# Nanobody mutations against a Natrialba protein

The target is a halobacterial output domain-containing protein from Natrialba.

Target sequence: MDSKVHQRTNSTAGSTAMGQHDYDVDHTASLAVINAVSAVADRDPTELPPLYETIDPDALDALLSEQTETGVRPEVSFSYDGYAVTVVRTETQLSVEVTE

Starting nanobody, numbered sequentially along the chain: QVQLQESGGGLVQAGGSLRLSCAASGRTSSIFLMGWFRQAPGKEREFVAAIYWLGDITKYVDSVKGRFTISRDNSKNTVYLEMNSLKPEDTAVYYCGAQDVYRYGTDIEEGIAYWGQGTQVTVSS

Backbone model:
Amino acid sequence: MDSKVHQRTNSTAGSTAMGQHDYDVDHTASLAVINAVSAVADRDPTELPPLYETIDPDALDALLSEQTETGVRPEVSFSYDGYAVTVVRTETQLSVEVTE
Amino acid sequence: QVQLQESGGGLVQAGGSLRLSCAASGRTSSIFLMGWFRQAPGKEREFVAAIYWLGDITKYVDSVKGRFTISRDNSKNTVYLEMNSLKPEDTAVYYCGAQDVYRYGTDIEEGIAYWGQGTQVTVSS
Repeated sequence: MDSKVHQRTNSTAGSTAMGQHDYDVDHTASLAVINAVSAVADRDPTELPPLYETIDPDALDALLSEQTETGVRPEVSFSYDGYAVTVVRTETQLSVEVTE
Repeated sequence: QVQLQESGGGLVQAGGSLRLSCAASGRTSSIFLMGWFRQAPGKEREFVAAIYWLGDITKYVDSVKGRFTISRDNSKNTVYLEMNSLKPEDTAVYYCGAQDVYRYGTDIEEGIAYWGQGTQVTVSS
């Protein structure tokens, strides 16, 4: 049975899969953001503006590395390379939503 | 806080093949990119190949395109360089390098935060 794929949760922002990317919680949020935007933009990661010119990667990673408790799901939203980016940590995944 | 260990170097005849490995240990979760660099005697170190840690985008210096292949196995925190059709001008010490997400740069070598100690590749004619 198709139980759990390492796949996105449905995005309410649109009908396409380009909006949501899911990553193992063992990865940093910064790396997840760069990878997700690189995939959506179809550009190499180094062809994007460096993430640290937009948001402090240490702060982002620290915020989203904290434990998840009932009713607490850390979430950060910002603009990066012209995209609206939202990162949410769940119990098992980092979820990166990229919309434009 | 990331340690890199190269292996797989050696002596090979022109036209032969070698596979280099670079195993990363320590705090590997923030690795942005890993790559291979080489330095021949009397020459400056030069970029050879790189691969981003998430995704499958690779980059190569023109002189190795079609002959060298970089790949990664994230479950082992390891990057490989498969070198085929080796030429005497490929003789060099090969270094593994890694950038982290906190200080990567557009110049791949300048952004390297962690270096291995190098492994010798010698290609005889």

All structures and binding effects here are computed predictions; none was measured.

## Candidate 1

Q: Is the nanobody predicted to bind better with S29T, Y52R, G55Y and Y102G?

A: No, far worse, and it cannot be placed reliably. In the template (the best design so far), CDR2's Y52 hydrogen-bonds to target T46, and CDR3's Y102 to target D61. Losing both tyrosines may contribute.

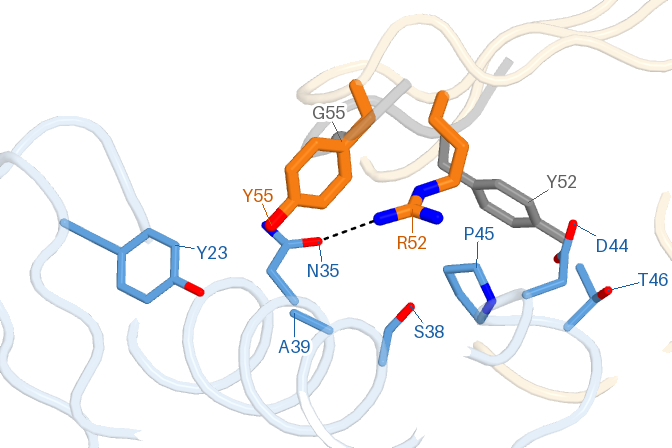
Y52R and G55Y near target N35, P45 and T46, with old side chains gray, new ones orange and target residues blue. Dashes in these pictures mark polar contacts in a single prediction; the text counts only contacts that most of the models share.

## Candidate 2

Q: What are S30F, F32Y, Y52M and Y102D likely to do to binding?

A: Likely diminish it greatly; no dependable pose emerges. CDR1's F32 normally meets the target's nonpolar L31, I34 and P45, where a hydroxyl may fit poorly. Binder D102 could also repel target D58 and D61.

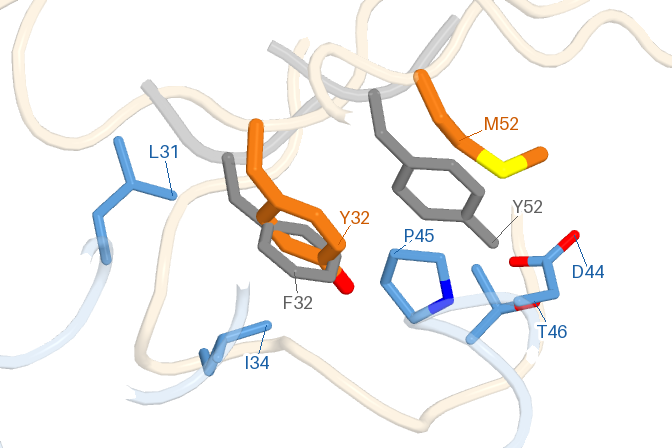
F32Y and Y52M beside target L31, I34, P45 and T46.

## Candidate 3

Q: Is modelled complex formation favoured or disfavoured by Y104Q?

A: Favoured. The CDR3 tyrosine lies against target I34, P50 and Y52 and hydrogen-bonds to the L51 backbone. Glutamine gives up target Y52 but keeps the rest, adding hydrogen bonds to Y80 and the backbone of P45, L48 and P49. An amide both donates and accepts such bonds, which probably suits this loop. This becomes the template.

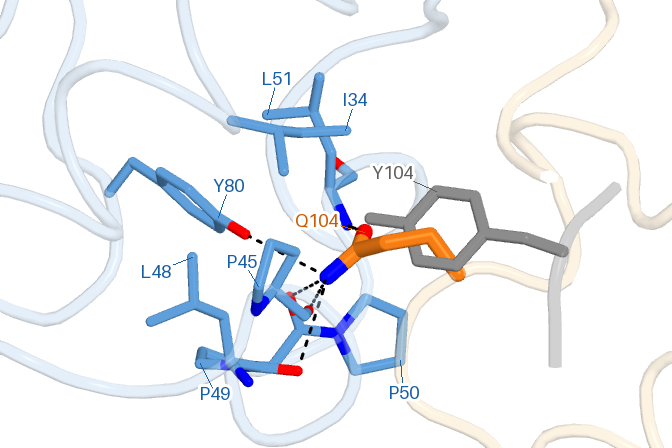
Y104Q among target I34, P45, L48, P49, P50, L51 and Y80.

## Candidate 4

Q: Is predicted binding enhanced in the S29R, V101Y, Q104S variant?

A: No, sharply diminished, with the binder's placement uncertain. Serine is probably too short to span the hydrogen bonds of binder Q104, and tyrosine adds bulk where CDR3's V101 meets target P57.

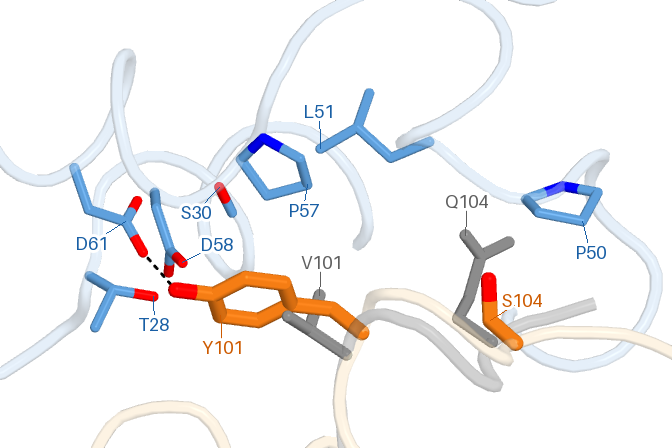
V101Y and Q104S near target S30, P50, L51 and P57.

## Candidate 5

Q: Is computed binding better after Y52F, V101P, Q104N and T106S, or not?

A: Not. It is much worse, and the pose is unreliable. Asparagine keeps the amide of binder Q104 but may fall short of target Y80, while proline could distort CDR3.

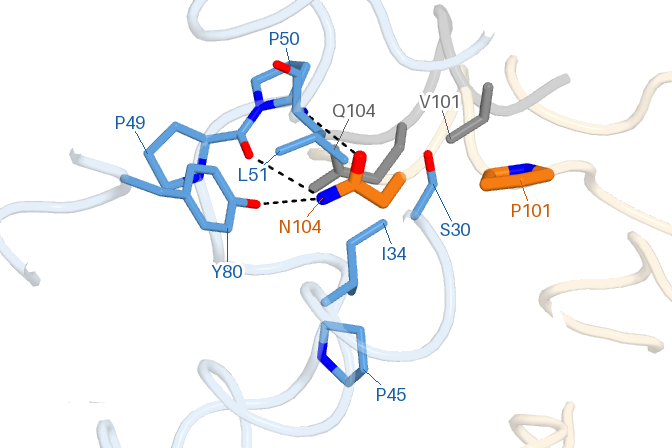
Q104N and V101P near target I34, P50, L51 and Y80.

## Candidate 6

Q: Is the nanobody expected to bind better with S29A, Y52S and L54F?

A: No, about the same, so the template stays. Binder S52 lets go of target D44, P45 and T46. In CDR2, F54 keeps target H27 and L31 but loses leucine's contacts with Y23, A32 and N35. Binder F32 and K59 now reach target T46, perhaps compensating.

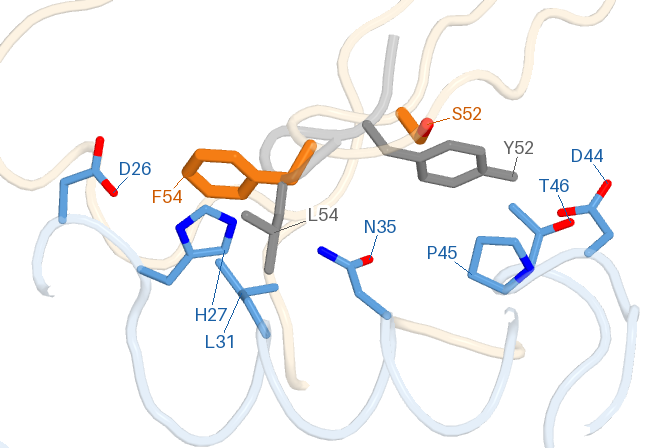
L54F and Y52S beside target H27, L31, P45 and T46.

## Candidate 7

Q: What are W53Y, L54R, I57S and I108L likely to do to binding?

A: Likely weaken it severely. Binder R54 touches only target D26 and H27, abandoning most of leucine's patch. Binder positions 53 and 57 also release target L31 and P45. Lost nonpolar contact is a plausible cause.

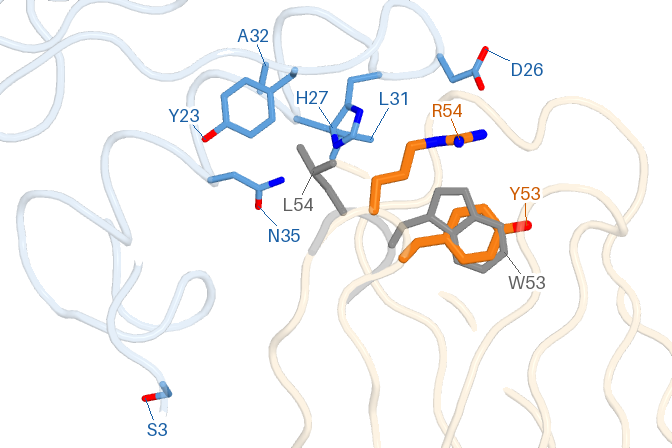
L54R and W53Y near target Y23, D26, H27 and L31.

## Candidate 8

Q: Is predicted complex formation favoured or disfavoured by F32M, Y52L, L54Y and Y102I?

A: Strongly disfavoured; the model cannot settle on a pose. All four replace interface residues. Isoleucine, for instance, cannot make the side-chain hydrogen bonds that binder Y102 offers target D56 and D58.

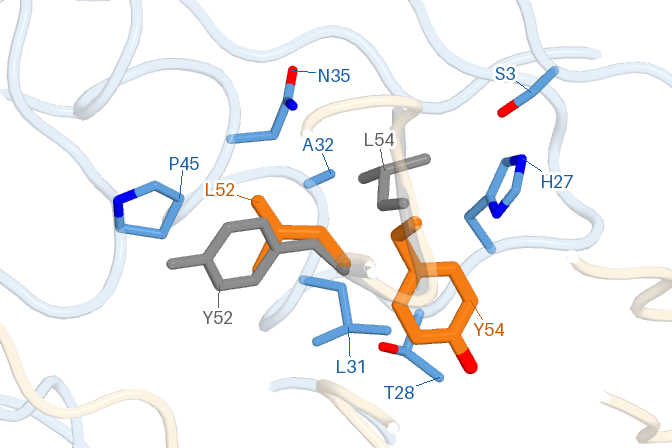
L54Y and Y52L, laid onto the template's pose, near target H27, L31, N35 and P45.

## Candidate 9

Q: Is modelled binding enhanced in the L54F, G55L, V101L, Y102D variant?

A: No, greatly diminished, with no trustworthy placement. Candidate 6 tolerates L54F, so suspicion falls more on the others. Binder L55 adds bulk near target N35, and binder D102 again brings negative charge to an acidic patch.

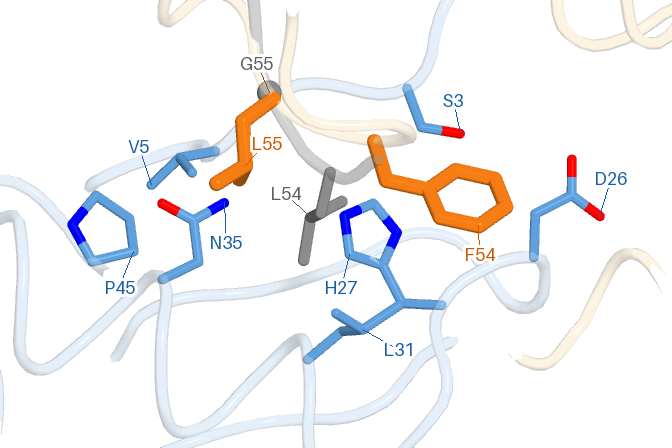
L54F and G55L near target H27, L31 and N35.

## Candidate 10

Q: Is predicted binding better after S29G, or not?

A: Not. It is worse. Serine and glycine at this CDR1 position both just graze target T28, although binder L54 loses target A32. Glycine may loosen the loop, but the contacts offer little explanation.

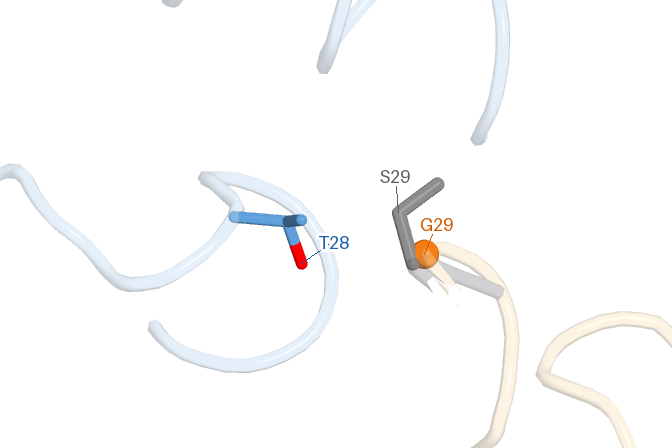
S29G beside target T28.

## Candidate 11

Q: Does the nanobody bind better in the model with I31W, F32I and Y52V?

A: No, far worse. Binder W31 only brushes target L31, as isoleucine does. Binder I32 and V52 each keep just target P45, giving up L31, I34, D44 and T46 between them. These β-branched side chains may cover the surface poorly.

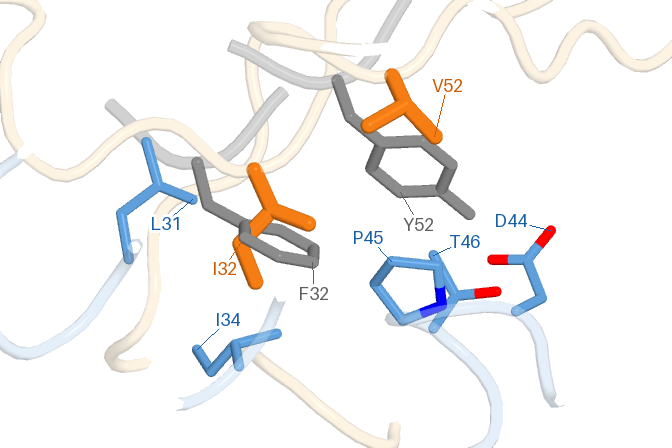
F32I and Y52V beside target L31, I34, P45 and T46.

## Candidate 12

Q: What are Y52F, L54S, Y102I and T106A likely to do to binding?

A: Likely reduce it heavily, leaving the pose in doubt. Serine probably cannot replace binder L54 against target Y23 and L31, and binder I102 offers the target's aspartates no polar group.

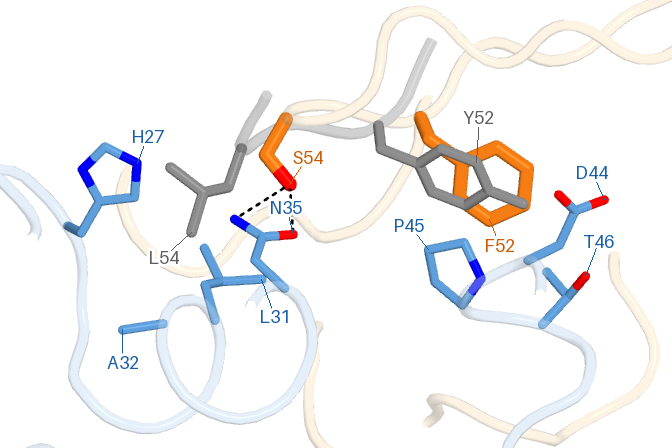
L54S and Y52F near target H27, L31, P45 and T46.

## Candidate 13

Q: Is computed complex formation favoured or disfavoured by I31L, Y52F, K59Y and Y102S?

A: Heavily disfavoured, and the binder shifts. CDR2's K59 forms a salt bridge with target D44, whereas tyrosine rests on target Q7. Binder F52 keeps only target P45, and binder S102 loses the bonds to target D56 and D58. Both acidic sites lose partners, which may explain the drop.

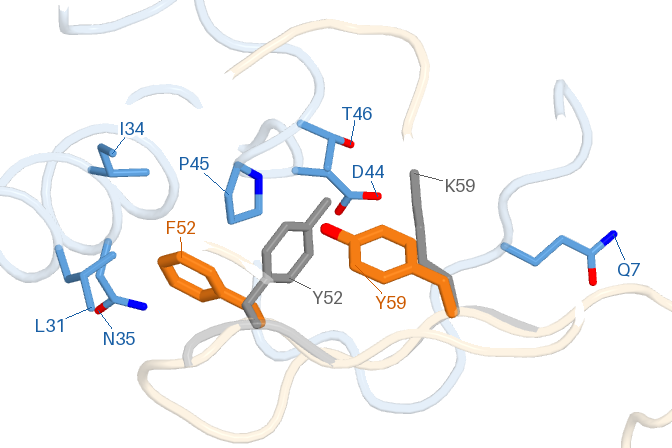
Y52F and K59Y near target Q7, D44, P45 and T46, with the old binder laid onto the new pose.

## Candidate 14

Q: Is predicted binding enhanced in the I31R, K59N, G105R, I108T variant?

A: No, much diminished, and no convincing pose appears. Neutral asparagine cannot keep the salt bridge to target D44. Arginine may also crowd the spot where CDR3's G105 skims target P45, T46 and L48.

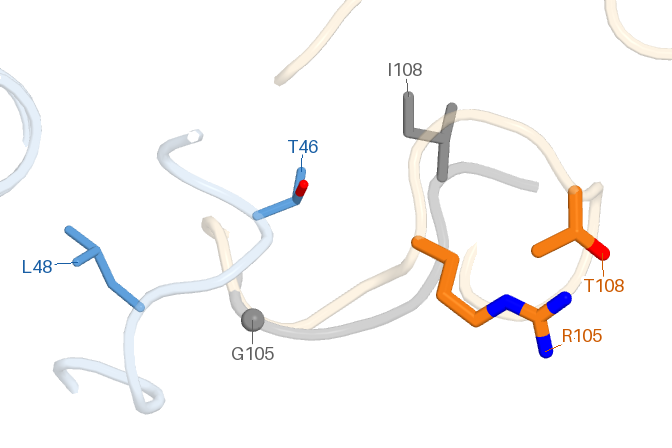
G105R and I108T, laid onto the template's pose, near target T46 and L48.

## Candidate 15

Q: Is modelled binding better after F32L, D56G and I57G, or not?

A: Better, yes, although the contacts do not clearly show why. Binder L32 keeps target L31 and P45 but loses I34, neither CDR2 glycine holds the target, and binder V101 gains target L31. Removing binder D56 might ease repulsion from this acidic protein. All three mutations enter the template.

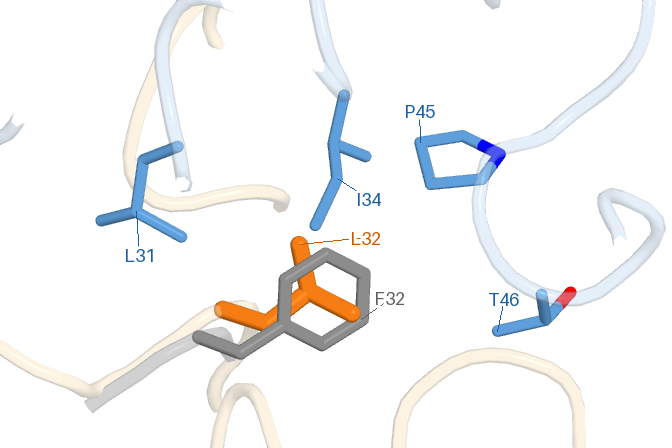
F32L beside target L31, I34, P45 and T46.

## Candidate 16

Q: Is the nanobody predicted to bind better with G55S, Y102R, G105D and T106S?

A: Yes, better. Binder R102 trades tyrosine's packing and hydrogen bonds for salt bridges with target D58 and D61, while binder R27 loses its own bridge to D58. Binder S106 gains a backbone hydrogen bond with target T46; binder S55 and D105 make only glancing contact. Charge pairing plausibly helps, but no mutation is isolated. All four are carried forward.

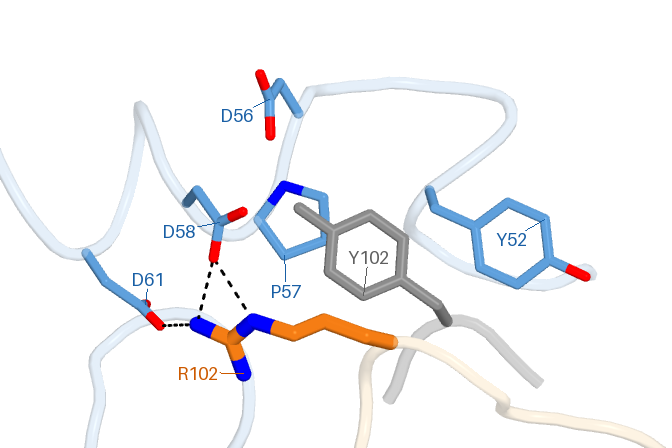
Y102R near target D56, P57, D58 and D61.

## Candidate 17

Q: What are Y52F, I108L and E109L likely to do to binding?

A: Likely nothing much, so the template stands. Binder F52 loses the hydrogen bond to target T46 but still covers D44, P45 and T46, suggesting that the hydroxyl is dispensable here. In CDR3, L108 settles against target T46, while position 109 stays off the interface.

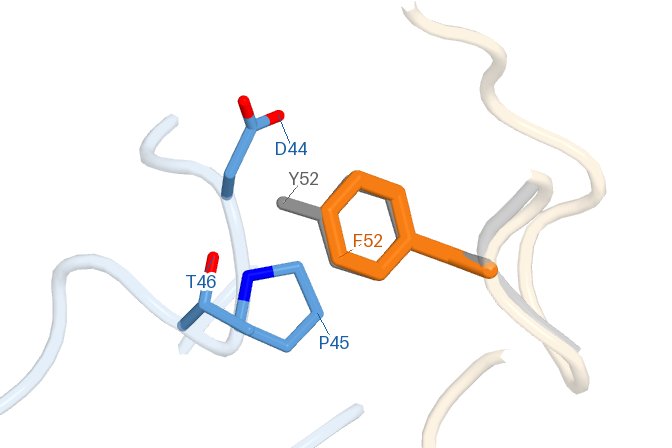
Y52F beside target D44, P45 and T46.

## Candidate 18

Q: Is predicted complex formation favoured or disfavoured by S29G, Y52F, W53L and E109L?

A: Favoured. Binder G29 adds a backbone hydrogen bond to target T28, binder L32 regains target L31 and I34, and binder F52 keeps tyrosine's packing. Binder positions 53 and 109 have no lasting contact before or after. Since S29G alone fares worse in candidate 10, context seems to matter. All four are kept.

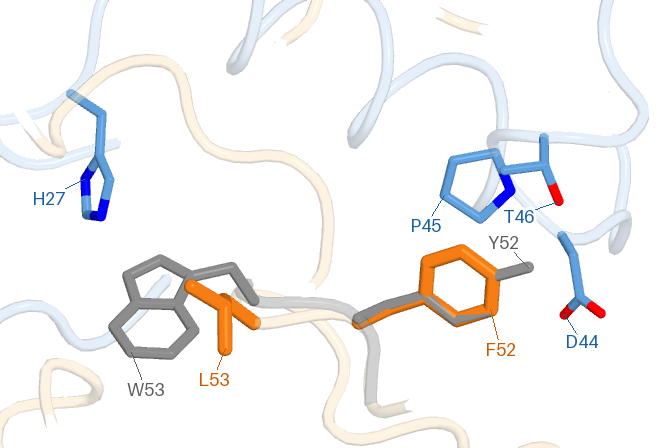
Y52F and W53L near target H27, D44, P45 and T46.

## What the target wants

Candidate 18 is the best design overall, with a confidently modelled interface and predicted binding far better than the start's.

Final sequence: QVQLQESGGGLVQAGGSLRLSCAASGRTGSILLMGWFRQAPGKEREFVAAIFLLSGGTKYVDSVKGRFTISRDNSKNTVYLEMNSLKPEDTAVYYCGAQDVRRQDSDILEGIAYWGQGTQVTVSS

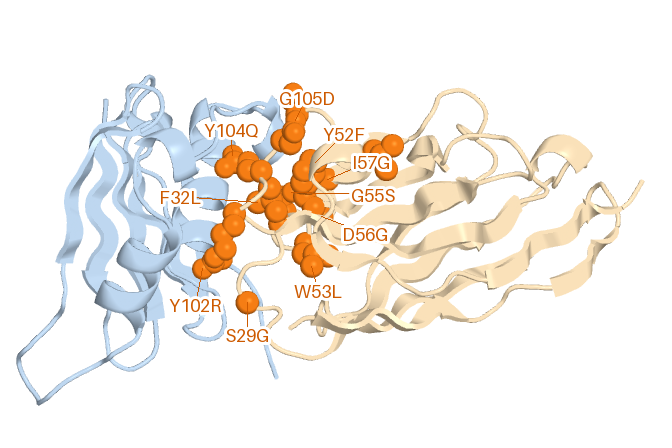
The final complex, with the target pale blue, the binder pale orange and side chains that differ from the start as orange spheres.

The predictions favour glutamine at binder position 104, where it hydrogen-bonds to target Y80 and the backbone of P45 and L51. This is the only gain traced to a single mutation; the rest come from combinations.

Around the target's helical L31 and I34, they favour medium-sized nonpolar side chains: binder L32, L54 and V101. An aromatic ring at binder 52 suits target P45 and T46, though one serine variant holds level. Positive charge is favoured at the acidic sites, with binder K59 facing target D44 and binder R102 facing target D58 and D61. Backbone hydrogen bonds from binder G29 and S106 reach target T28 and T46.

Judging from combined mutations, the predictions argue against shortening binder Q104, replacing K59 or V101, making position 54 polar or charged, and putting an acidic, small or aliphatic residue at 102.